User: The target is a bacterial calcineurin-like phosphoesterase family protein, with the sequence MKIIVFSDIHGNIYALEEALKLMRLHNPDAYLFLGDIAGYYYYQNECVDLLLGLENLISIKGNHDLYFLNAYPSKDFKLLDEKYGKSYSMLGENISHSTLEFLKNMQEFEKNNLFEAYHGSPKDYFNGYIYPDNESKNFLETVSANYLFLGNTHYDMRKHYAKMKVINPGSIGQPRNSKKPSFCVVDFNNGTEEMVYFSYDKSKLLDDIRRYDPDKNYLTRVLMRDE
The starting design is an 84-residue minibinder: MTAAEYKARKRELRRQINFVEDLVNHVQYKLVWEALQIAKNGIGNVTPAQRRYIIMLLRRLARLRRELRALIAEYLAVVAEEQQ
How does it sit?

Expert: All structures and binding outcomes here are computed predictions, not assay results. The binder lays its first helix across a tyrosine-rich site. Binder N18 through H26 mainly meet target loops bearing Y129, Y131, Y155, R176 and R225, plus helical Y218 and R221. Binder Q28 through L36 mostly face the target helices carrying Y67, L80 and Y84. Each step is compared with the template, meaning the best design so far.

User: Take the binder substitutions D22→Y + Y29→F. D22 hydrogen-bonds to target Y155 and Y218 and salt-bridges R225, while Y29 nestles among target Y40, H64, Y67 and Y84. Does this variant hold on as well as before?

Expert: No, predicted binding is far weaker, with no reliable placement. Swapping a small carboxylate for a bulky ring plausibly breaks the polar network, though the lost hydroxyl at 29 could also matter.

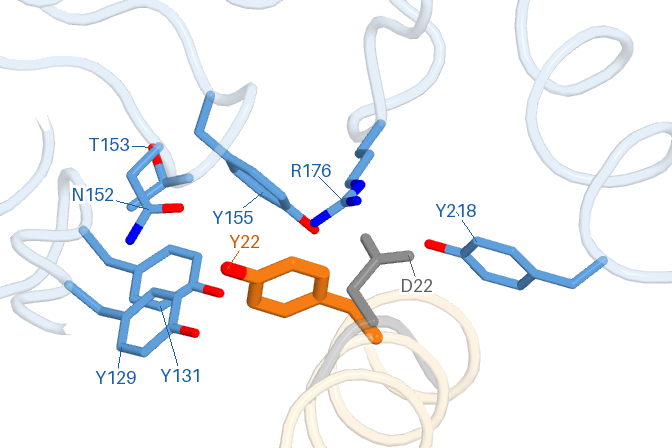
D22→Y laid onto the earlier pose near target Y155, R176 and Y218, with the old side chain gray, the new one orange and target residues blue. Each close-up shows one of several predicted models, with close polar atoms joined by dashes; the discussion ignores those that don't recur across predictions.

User: F19→V + E21→F + A35→I: good idea or bad? F19 rests against target Y131 and Y155, E21 salt-bridges target R221 and R225, and A35 grazes target L79.

Expert: Bad, by the prediction: binding falls sharply and the pose is uncertain. Losing both an aromatic contact and a charge that complements the arginines is a likely cause.

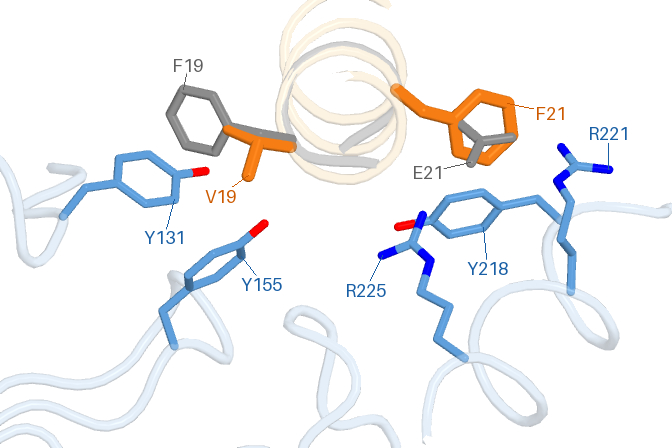
E21→F and F19→V laid onto the earlier pose near target Y131, Y155, R221 and R225.

User: Y29 occupies its aromatic cluster, and W33 touches target Y67, L80 and Y88. Does Y29→H + W33→L bind more tightly than the template?

Expert: No, about as tightly in the model. The pose shifts: H29 hydrogen-bonds to target Y67, Y84 and Y129, L33 keeps Y67, and binder F19 and L23 leave target Y131. New polar bonds may offset the lost nonpolar contact. The template stays.

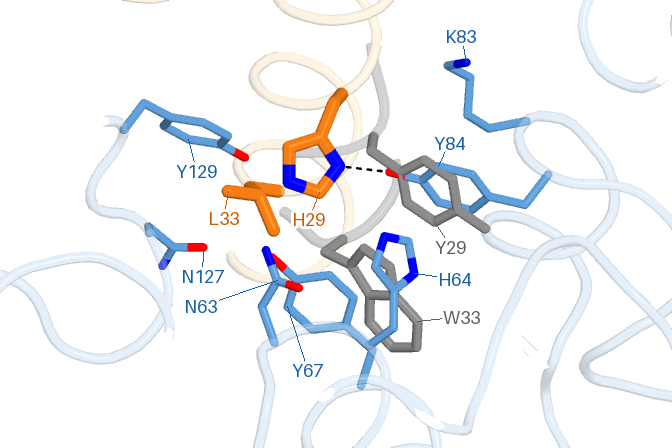
Y29→H and W33→L with target Y67, Y84 and Y129.

User: Tighter or looser after E21→A + L23→Y? E21 has its arginine partners, and L23 leans on target Y131.

Expert: Much looser, as predicted, and no dependable pose emerges. Alanine cannot form salt bridges and tyrosine may crowd target Y131, but the effects can't be separated.

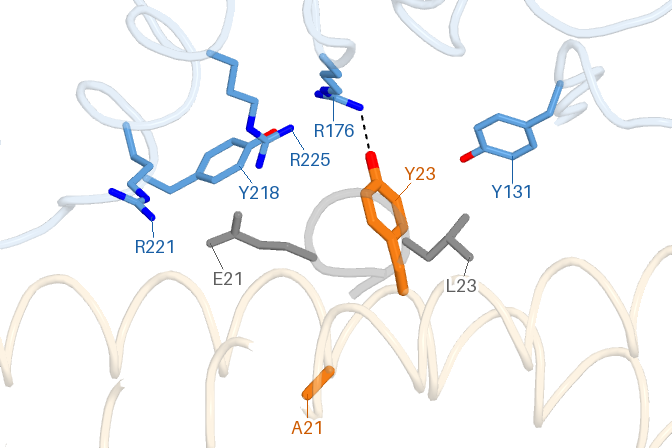
L23→Y and E21→A with target Y131, R221 and R225.

User: D22 sits in its polar network, and N25 hydrogen-bonds to target Y40. Does D22→W + N25→V hold on as well?

Expert: No, modelled binding is weaker. The binder adopts a different pose, with W22 against target A30, I58, N112 and F115 and V25 lacking a lasting partner. Without those polar groups, the original site probably no longer suits the helix.

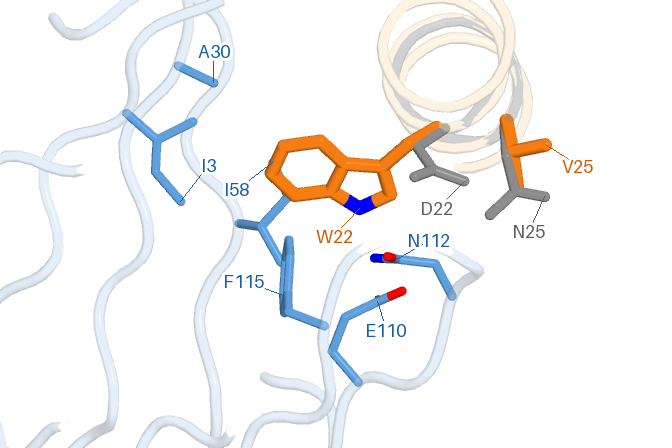
D22→W and N25→V, with the old binder laid onto the new pose, near target A30, I58, N112 and F115.

User: Is E21→P + L36→H a good idea? E21 pairs with the target arginines, and L36 touches target L80.

Expert: A bad one: predicted affinity drops steeply, with no convincing pose. Proline removes the charge and tends to disrupt helices, while histidine puts a polar group against a leucine. Either could contribute.

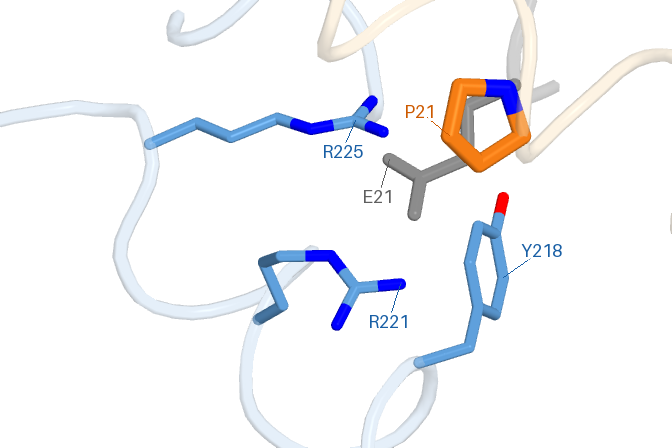
E21→P laid onto the earlier pose near target Y218, R221 and R225.

User: N18 hydrogen-bonds to target R225, and K30 lies along target Y129. Does N18→S + K30→R bind more tightly?

Expert: No, far less tightly in the prediction, which finds no trustworthy placement. Serine may be too short to reach target R225, but the contacts don't explain so large a loss from such mild substitutions.

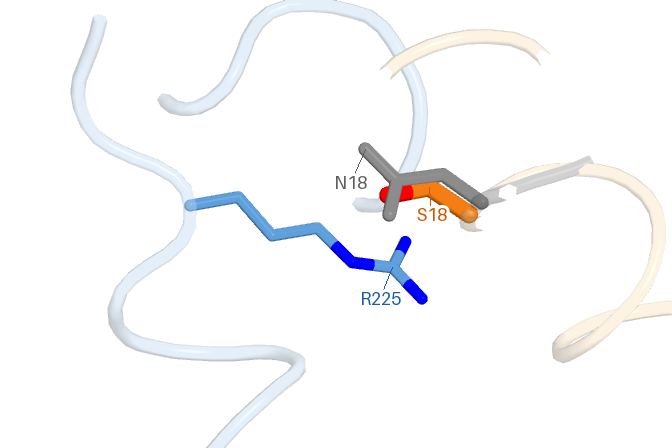
N18→S with target R225.

User: Tighter or looser with F19→L + A35→R? F19 meets target Y131 and Y155, and A35 just brushes target L79.

Expert: Far looser by computation, again without a settled pose. Leucine may fit the tyrosines less well than a flat ring, though arginine near target L79 could also be costly. The starting design remains the template.

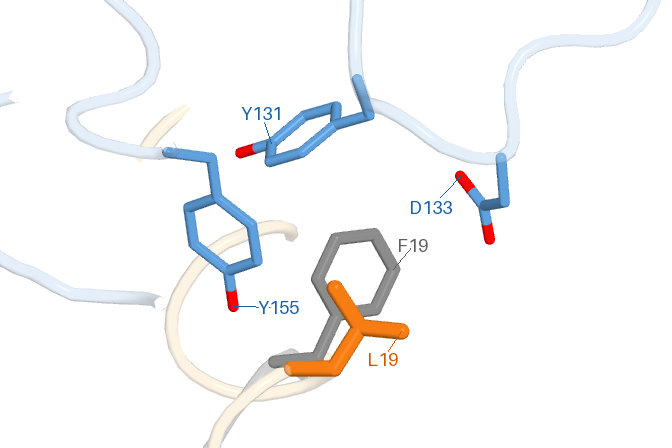
F19→L with target Y131, D133 and Y155.

User: Consider F19→Y + N25→H + H26→D. F19 contacts those tyrosines, N25 bonds to target Y40, and H26 bonds to target Y129, Y131 and R176. Does this hold on as well?

Expert: Yes, and better, according to the prediction, so it becomes the template. Y19 keeps the ring contacts and adds a hydrogen bond to target D133. H25 still bonds to target Y40 and lies against Y40, Y84 and Y218. D26 keeps the bond to target Y131 and salt-bridges R176. Each looks like a closer chemical match, but the credit is shared.

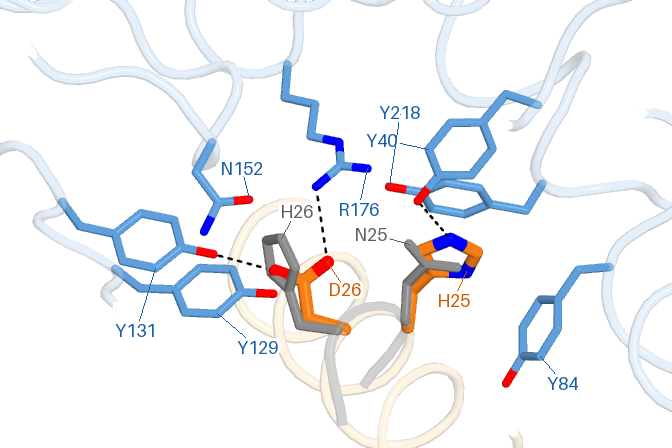
N25→H and H26→D with target Y40, Y84, Y131 and R176.

User: Y29→G + L68→R: good or bad for binding? Y29 now hydrogen-bonds to target H64 and Y88 and touches Y67, L80 and Y84. L68, on the binder's second helix, has no persistent target contact.

Expert: Good: predicted affinity rises greatly, and both substitutions carry forward. G29 only skims target K83 and Y84, and R68 stays off the interface. Binder H25 gains hydrogen bonds and close contact with target K83, while binder E21 loses target R225. Removing the ring may let the helix settle differently, though the contacts don't fully explain the gain and R68 may contribute indirectly.

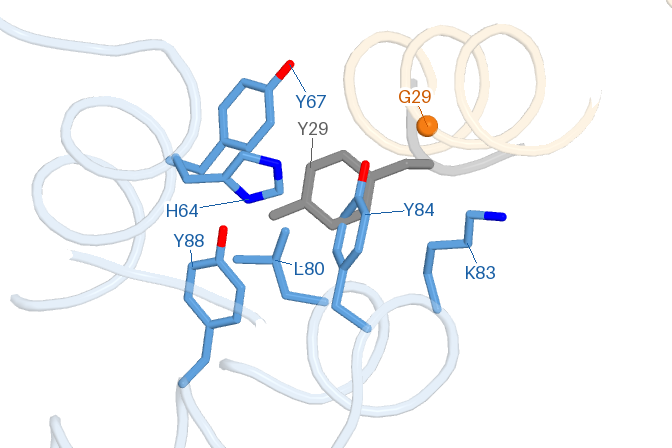
Y29→G with target H64, Y67, K83 and Y84.

User: E21 now salt-bridges target R221, and D26 pairs with target R176. Does E21→Q + D26→Y bind more tightly than the new template?

Expert: No, it is predicted to bind less tightly. Q21 rests against target Y218, and Y26 touches target Y129 and bonds to the backbone of N127. These contacts apparently don't replace the lost salt bridges.

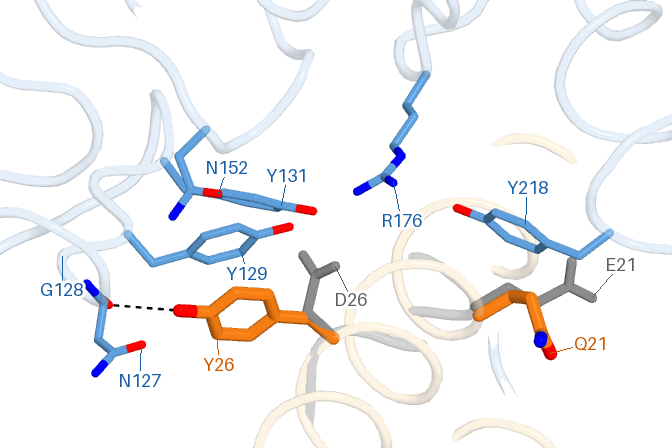
D26→Y and E21→Q with target N127, Y129, R176 and Y218.

User: Tighter or looser after Y19→I + W33→I? Y19 engages target Y131, D133 and Y155, and W33 now covers target L66, Y67 and N70.

Expert: Looser, in the model. I19 scarcely reaches target Y155, and I33 keeps only target Y67. Lost surface and the missing D133 bond probably matter. Leucine at 33 was tolerated alongside H29, so tryptophan isn't shown to be essential.

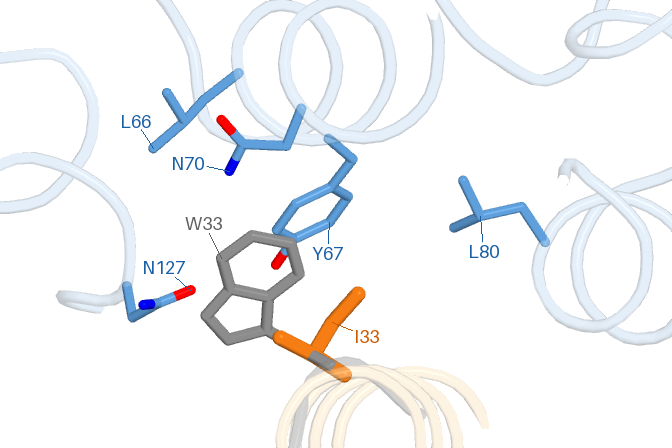
W33→I with target L66, Y67 and N70.

User: D26 bonds to target Y131 and R176, and K30 rests on target Y129. Does D26→F + K30→E hold on as well?

Expert: No, computed binding weakens. F26 lies against target Y129 and N152 without those polar bonds, and E30 makes only glancing contact with target N127 and Y129. The lost charge pair and a poorer fit at 30 are both plausible causes.

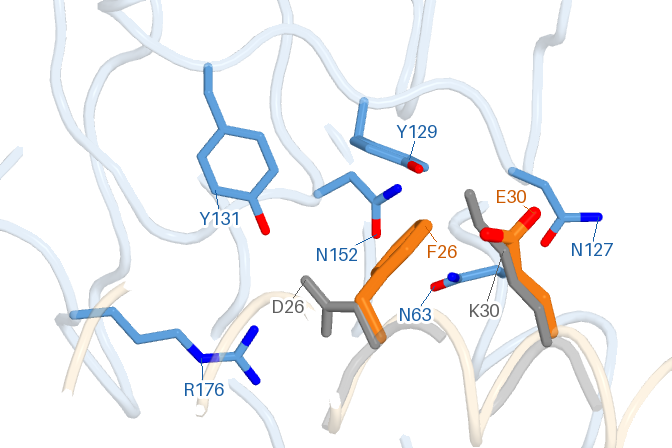
D26→F and K30→E with target N127, Y129, N152 and R176.

User: Good idea or bad: R14→H + L23→N + G29→N? R14 grazes target D226, L23 leans on target Y131, and G29 skims target K83 and Y84.

Expert: Bad; predicted binding drops. H14 has no regular partner, and N23 hardly meets target Y131. N29 bonds to target Y67 and Y84, but binder H25 loses target K83. Refilling position 29 may undo the arrangement glycine allowed.

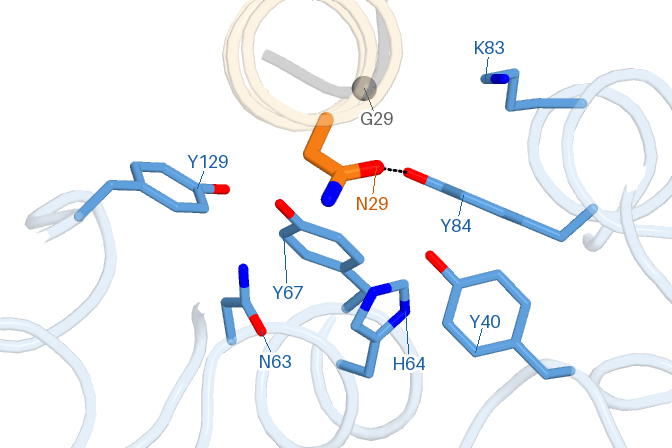
G29→N with target Y67, K83 and Y84.

User: Y19 bonds to target D133, H25 to target Y40 and K83, and D26 to target Y131 and R176. Does Y19→F + H25→N + D26→H, restoring the starting residues, bind more tightly?

Expert: No, less tightly, as modelled. F19 loses the D133 bond, N25 keeps side-chain hydrogen bonds but makes less surface contact, and H26 lacks the salt bridge. That supports Y19, H25 and D26 as a group, even with glycine at 29.

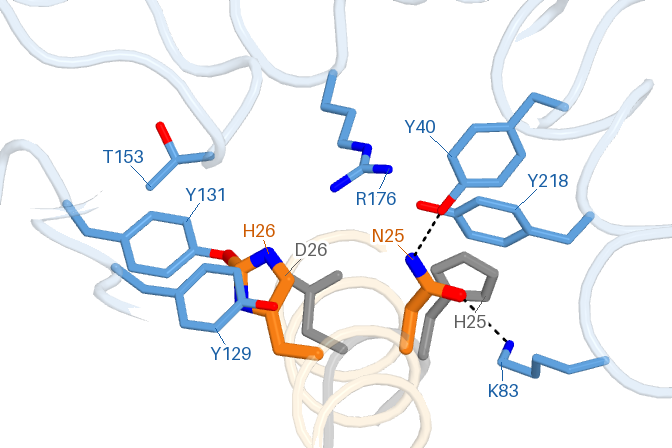
H25→N and D26→H with target Y40, K83, Y131 and R176.

User: L23 touches target Y131, G29 makes little contact, and L36 meets target L79 and L80. Tighter or looser with L23→F + G29→Q + L36→I?

Expert: Much looser, the prediction says. F23 keeps target Y131, I36 keeps only target L80, and Q29 bonds to target H64 and Y129. Meanwhile, binder Y19 loses target Y131 and H25 loosens its hold on target K83. Added bulk may displace these neighbors.

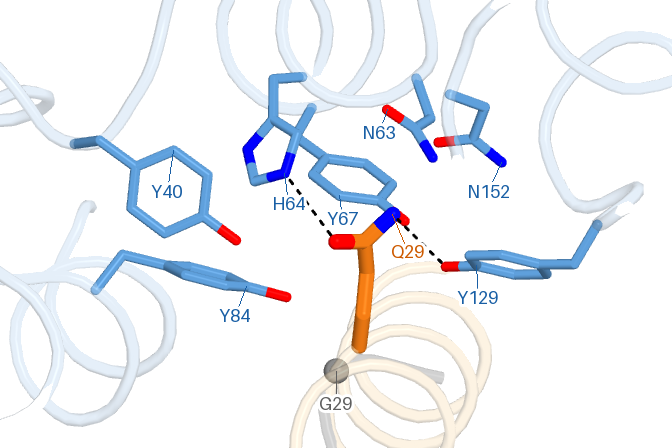
G29→Q with target H64, Y67, Y84 and Y129.

User: Q28 hydrogen-bonds to target K83, and K30 lies along target Y129. Does Q28→E + K30→L hold on as well?

Expert: Yes, and predicted binding improves, making this the template. E28 salt-bridges target K83, while L30 fits against target N127 and Y129. Charge pairing and an uncharged side chain beside the tyrosine ring could both help.

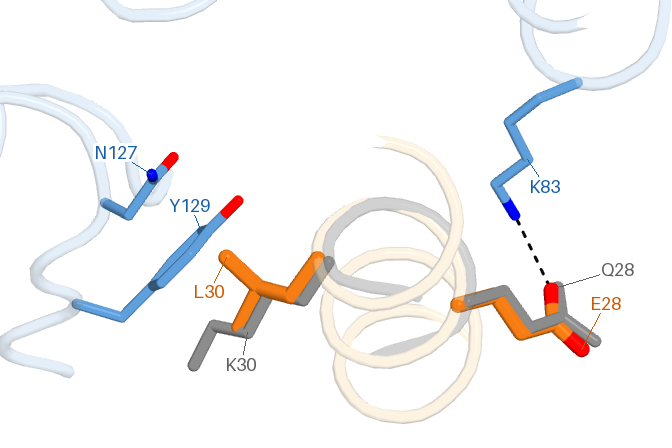
K30→L and Q28→E with target K83, N127 and Y129.

User: Which design is best overall?

Expert: That one, with a confidently modelled interface and far stronger predicted binding than the start. It carries F19→Y + N25→H + H26→D + Q28→E + Y29→G + K30→L + L68→R.
Its sequence is MTAAEYKARKRELRRQINYVEDLVHDVEGLLVWEALQIAKNGIGNVTPAQRRYIIMLLRRLARLRRERRALIAEYLAVVAEEQQ

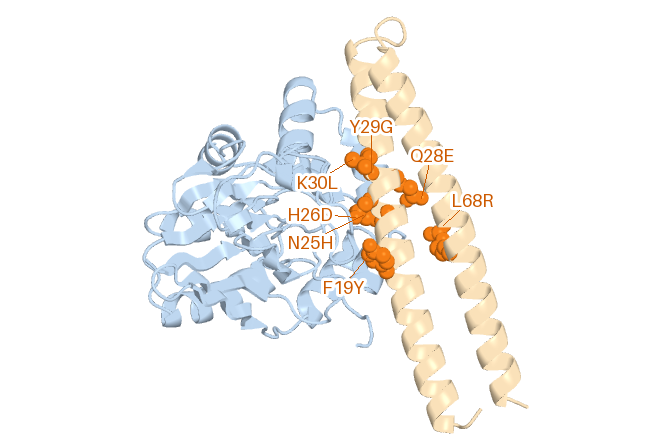
The whole final complex, with the target pale blue, the binder pale orange and side chains that differ from the start as orange spheres.

User: What does this target want from a binder?

Expert: The predictions favor a helix whose acids meet the target's basic residues: binder E21 with target R221, D22 with R225, D26 with R176 and E28 with K83. Among the target's tyrosines, they favor rings that also hydrogen-bond, with binder Y19 reaching target D133 and H25 reaching target Y40 and K83. Nonpolar binder L23, L30, V32, W33 and L36 supply close surface contact. Glycine is favored at 29, although it arrived with R68.

They disfavor removing the acids at 21, 22 or 26, replacing the ring at 19 with an aliphatic side chain, and refilling 29 with asparagine or glutamine, even when that adds hydrogen bonds. Since every step combines substitutions, these preferences are inferences from groups of changes.